Interviewer: Which surface of TusB, a sulfurtransferase complex subunit from Thalassotalea, does this minibinder cover?

Target: MANLHIIRSSGFTHGKLQQCLATVIDDDAILLIDDGVYNLNHPELLKVIGSRPLFALEEHVIARGLTPSRSEVKYCDYNKFVALTLDADKVITWQ

Starting binder: HHLSKKEMLRRQFMAFLRALRSNGRGAAAALAALAPLQEEAPNLVQFIFVVDPPPPPVTEEEDRSTDKIAEAFEKELDKRFN

Designer: It covers the target's C-terminal strand and neighbouring helices. Binder Q46, I48 and V50 pair backbones with target D89 to Q95, while the binder's third helix lies against target Y78, F81, V82 and L86. Every structure and outcome here reflects a prediction model's view of the interface, with nothing measured in a lab.

Interviewer: What does the first trial, R21→E + Q46→I + E62→L + A72→P, do?

Designer: It is predicted to weaken binding greatly. The binder loses salt bridges to target D34 and R64, and proline may distort its third helix. The starting design stays the current lead.

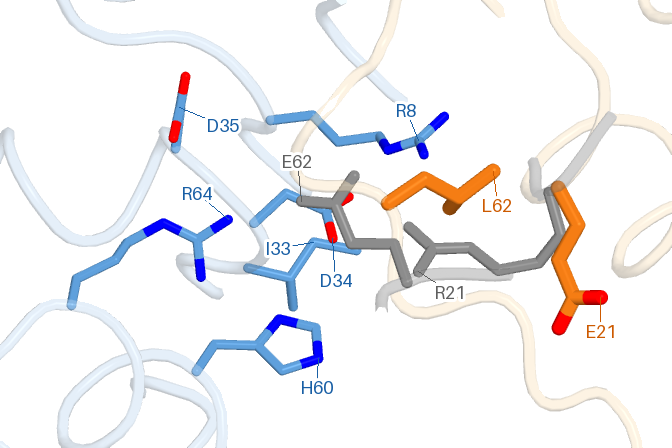
Binder E62→L and R21→E near target R8, D34 and R64, with old side chains gray, new ones orange and target residues blue. Throughout, dashed lines are the polar contacts of just the one model drawn; some don't hold up in repeat predictions, and the text doesn't count them.

Interviewer: And L37→V + P54→N + P55→R + E74→L?

Designer: This variant is predicted to bind more tightly and becomes the current lead, carrying all four mutations forward. Binder R55 rests against target Q95, which proline only grazed, despite the like charge of target R8 nearby. Binder A19 gains a backbone hydrogen bond to that same glutamine. The other mutated residues make no lasting contact, but credit cannot be assigned individually.

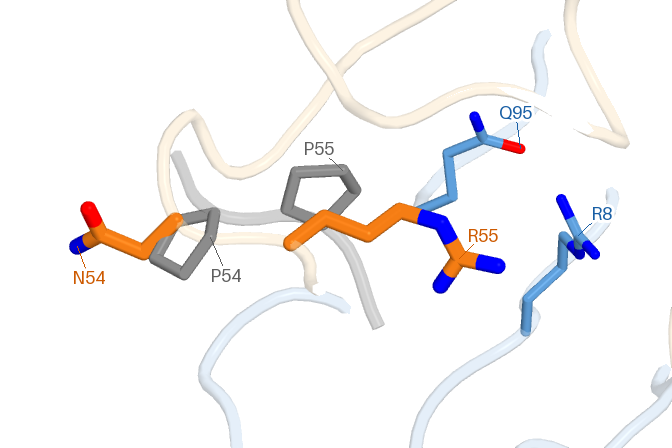
Binder P55→R and P54→N with target R8 and Q95.

Interviewer: What about F13→Y alone?

Designer: Predicted binding is about the same, so it is not kept. Tyrosine preserves the contact with target L86 and adds a hydrogen bond to target T85, which may only repay the cost of taking its hydroxyl out of water.

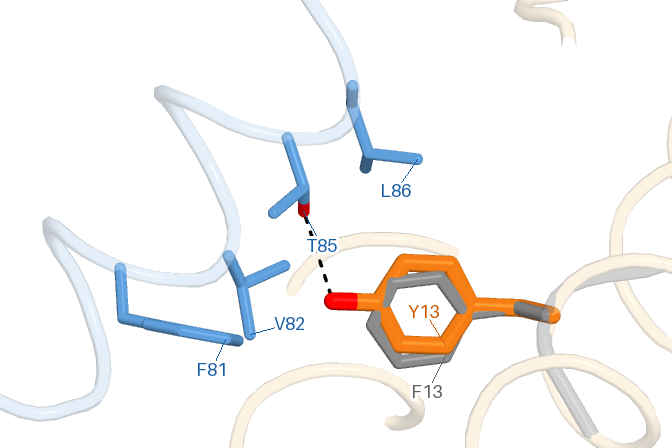
Binder F13→Y beside target T85 and L86.

Interviewer: How does L20→F + R55→F + F73→H + R80→M fare?

Designer: It is predicted to bind more weakly than the current lead. Binder F20 newly reaches target I33 and T93, but binder positions 9, 13 and 73 lose target L86, and M80 cannot keep arginine's salt bridge to target D87. Those losses plausibly outweigh the gain.

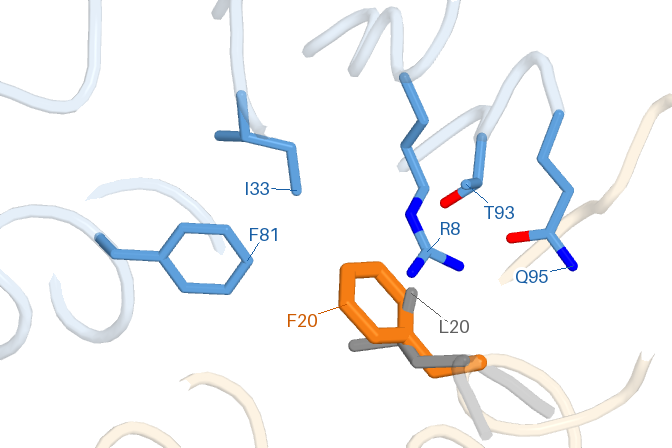
Binder L20→F among target R8, I33 and T93.

Interviewer: Next, F47→E + F49→M + E62→F + I69→Q?

Designer: Binding is predicted to weaken sharply, and the binder cannot be placed reliably. Binder F47 had covered target V91, and I69 had met target Y78 and F81. Polar replacements probably suit those hydrophobic surfaces poorly.

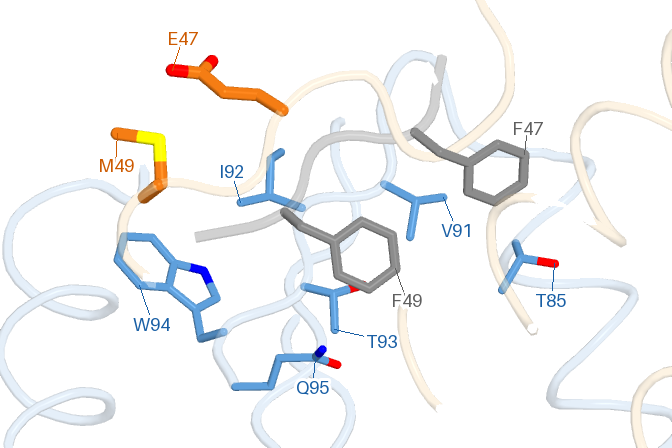
Binder F49→M and F47→E, laid onto the earlier design's pose, by target V91, T93 and Q95.

Interviewer: What happens with F73→Y?

Designer: That mutation is predicted to weaken binding. Both rings lie against target V82 and L86, so the contacts don't explain it. Perhaps a hydroxyl is unwelcome on this nonpolar patch.

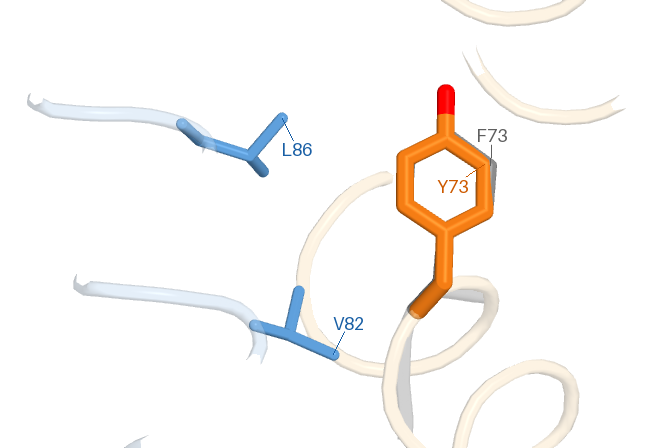
Binder F73→Y with target V82 and L86.

Interviewer: And A19→E + E61→K + K68→R + F73→W?

Designer: The variant is predicted to bind far more weakly, with no dependable binding arrangement. Binder E61 had formed a salt bridge with target R64, which lysine would repel. Tryptophan may also crowd target V82 and L86, though neither effect is isolated.

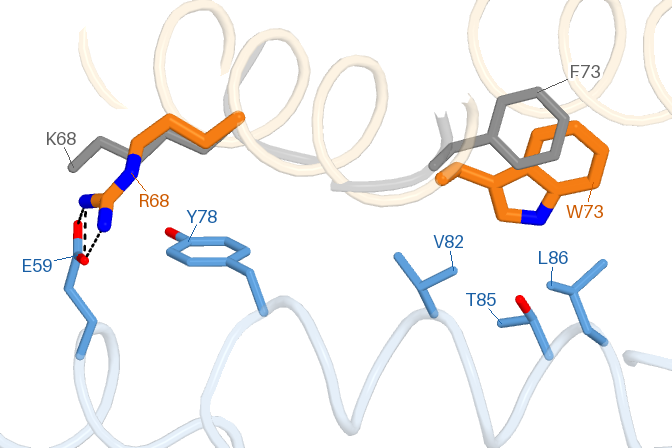
Binder F73→W and K68→R near target E59, Y78, V82 and L86.

Interviewer: What comes of F13→L + R55→K + E62→D + R80→M?

Designer: Together they are predicted to weaken binding severely, and the new contacts are too uncertain to read. Binder F13, R55 and R80 had engaged target L86, Q95 and D87 respectively, so fairly conservative changes may add up across the interface.

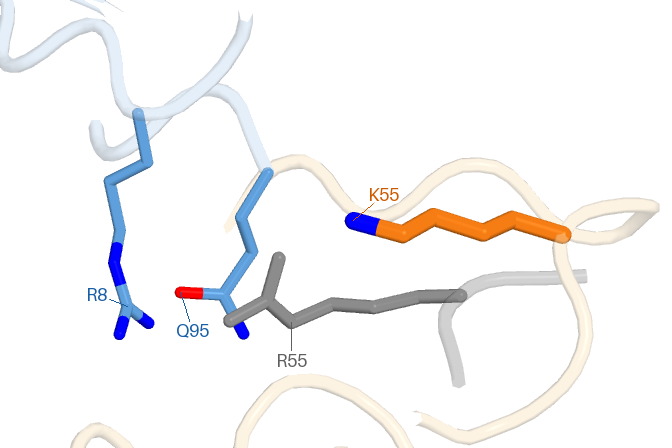
Binder R55→K, laid onto the earlier design's pose, near target R8 and Q95.

Interviewer: How about F47→Y + V51→A + R55→M + R80→N?

Designer: Weaker binding is predicted. Binder Y47 still meets target V91, and A51 and M55 still meet target Q95. However, the short N80 loses target L86 and D87, and binder A19 loses its hydrogen bond. Either loss could contribute.

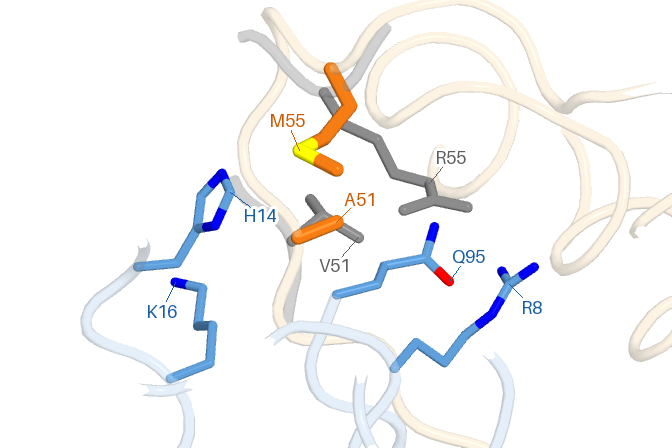
Binder R55→M and V51→A with target R8, K16 and Q95.

Interviewer: What does V50→N do by itself?

Designer: It is predicted to weaken binding greatly. Valine had lain against target W94 while its backbone hydrogen-bonded to target T93 and Q95. Asparagine merely brushes the strand. Branched, hydrophobic valine favors strand geometry, so this side chain probably supports the backbone pairing.

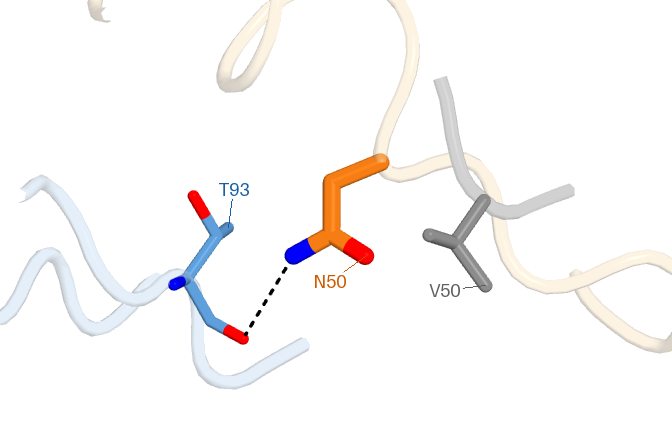
Binder V50→N near target T93, with the old binder laid onto the new pose.

Interviewer: And the trial with V45→P + V51→P + V58→M + S65→D?

Designer: This design is predicted to bind more weakly. Binder D65 gains hydrogen bonds to target H60 and Y78 but sits near the like-charged target D34. Binder D52 also loses its backbone pairing with target Q95, possibly because the adjacent proline distorts the strand.

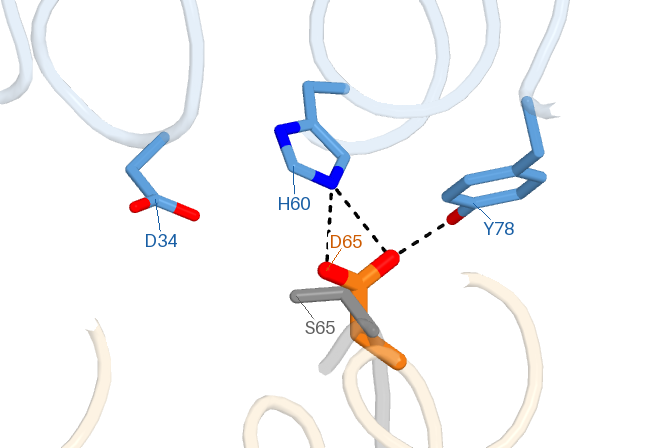
Binder S65→D among target D34, H60 and Y78.

Interviewer: What about Q46→E + F49→L + S65→R + R80→K?

Designer: The prediction is much weaker binding. Binder E46 keeps its backbone pairing, but L49 loses target Q95, and K80 holds neither of arginine's contacts. Binder R65 brings positive charge close to target R64, which may explain the loss of that residue's salt bridge with binder E61.

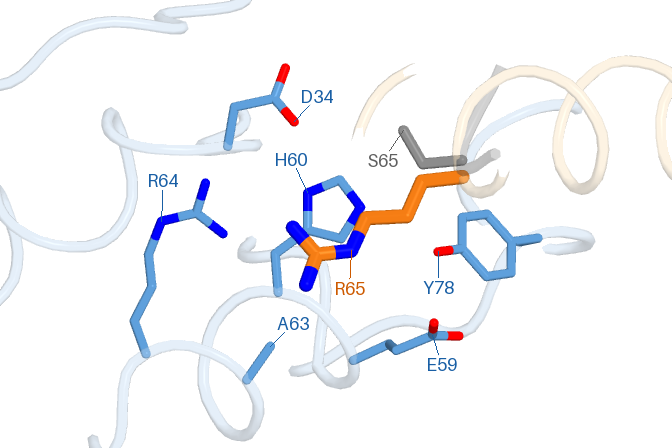
Binder S65→R near target H60, R64 and Y78.

Interviewer: And S65→G?

Designer: Predicted binding is essentially unchanged, and serine stays. It only skims target D34, H60 and Y78 in the current lead, and glycine still skims the latter two, so there seems little to lose.

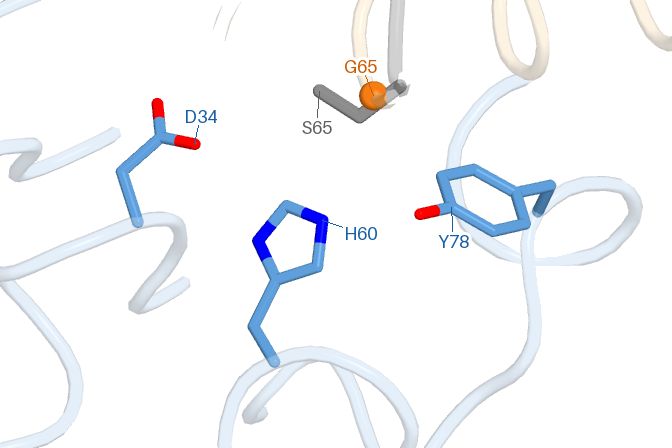
Binder S65→G with target D34, H60 and Y78.

Interviewer: How does A19→P + V45→I + E76→Y + R80→E compare?

Designer: It is predicted to bind about as tightly as the current lead and is not carried forward. Binder E80 gives up target L86 and D87, while binder I45 and Y76 settle against that leucine, perhaps compensating. Binder P19 retains the backbone hydrogen bond to target Q95.

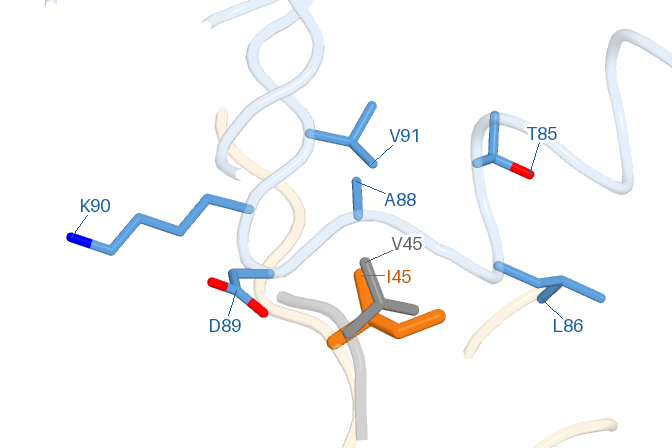
Binder V45→I near target L86 and K90.

Interviewer: What does A27→E do?

Designer: It is predicted to strengthen binding, and joins the current lead. Alanine, in the binder's second helix, hardly reached target Q95. The longer glutamate hydrogen-bonds to it, plausibly securing the end of the target strand.

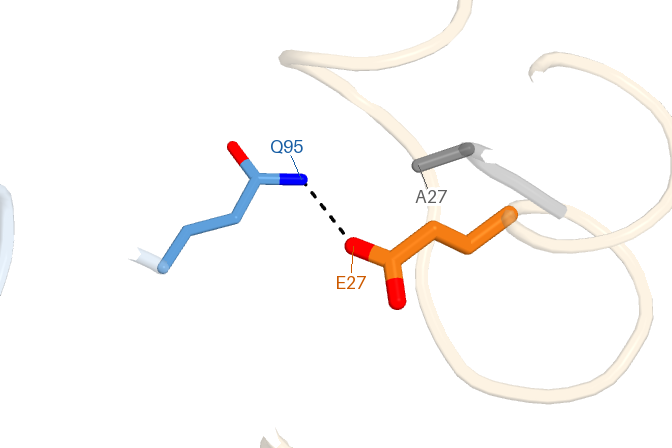
Binder A27→E beside target Q95.

Interviewer: And V45→P on that background?

Designer: The result is predicted to bind more weakly. This binder loop residue shifts from target K90 to L86, and binder I48 also loses that lysine. Proline may constrain the approach to the binder's strand.

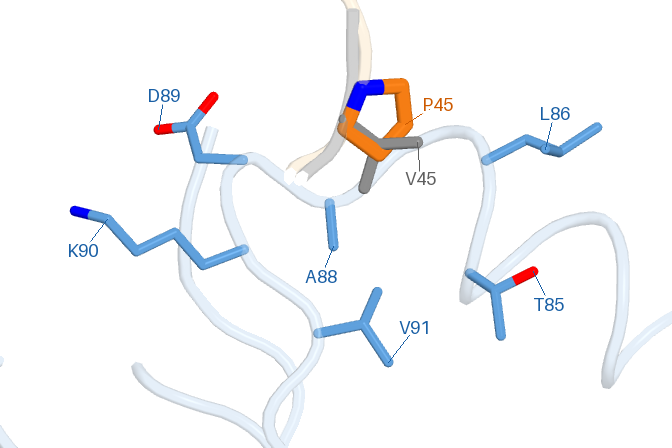
Binder V45→P with target L86, K90 and V91.

Interviewer: Which design is best overall?

Designer: The one carrying A27→E + L37→V + P54→N + P55→R + E74→L, which is predicted to bind far more tightly than the start.

Its sequence: HHLSKKEMLRRQFMAFLRALRSNGRGEAAALAALAPVQEEAPNLVQFIFVVDPNRPPVTEEEDRSTDKIAEAFLKELDKRFN

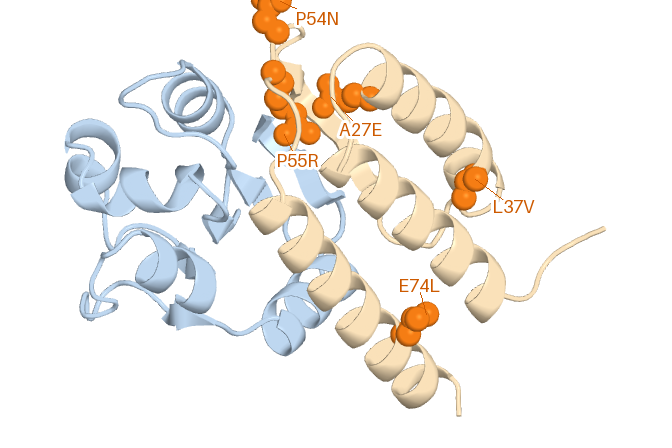
The final complex, with target pale blue, binder pale orange and side chains that differ from the start as orange spheres.

Interviewer: So what does this target want from a binder?

Designer: The predictions favor a binder strand paired through Q46, I48 and V50, with hydrophobic side chains from 47 to 50, especially valine against target W94. Around target Q95, they favor a hydrogen-bonding glutamate at binder 27 and, less certainly, arginine at 55.

Against the target's helices, they favor nonpolar binder I69 and F73, flanked by salt bridges from binder E61, K68 and R80, although the last appears replaceable when other contacts compensate. In the binder, they argue against asparagine at 50, tyrosine at 73 and proline at 45. Combined mutations also suggest avoiding polar residues at 47 and 69, and charge at 65.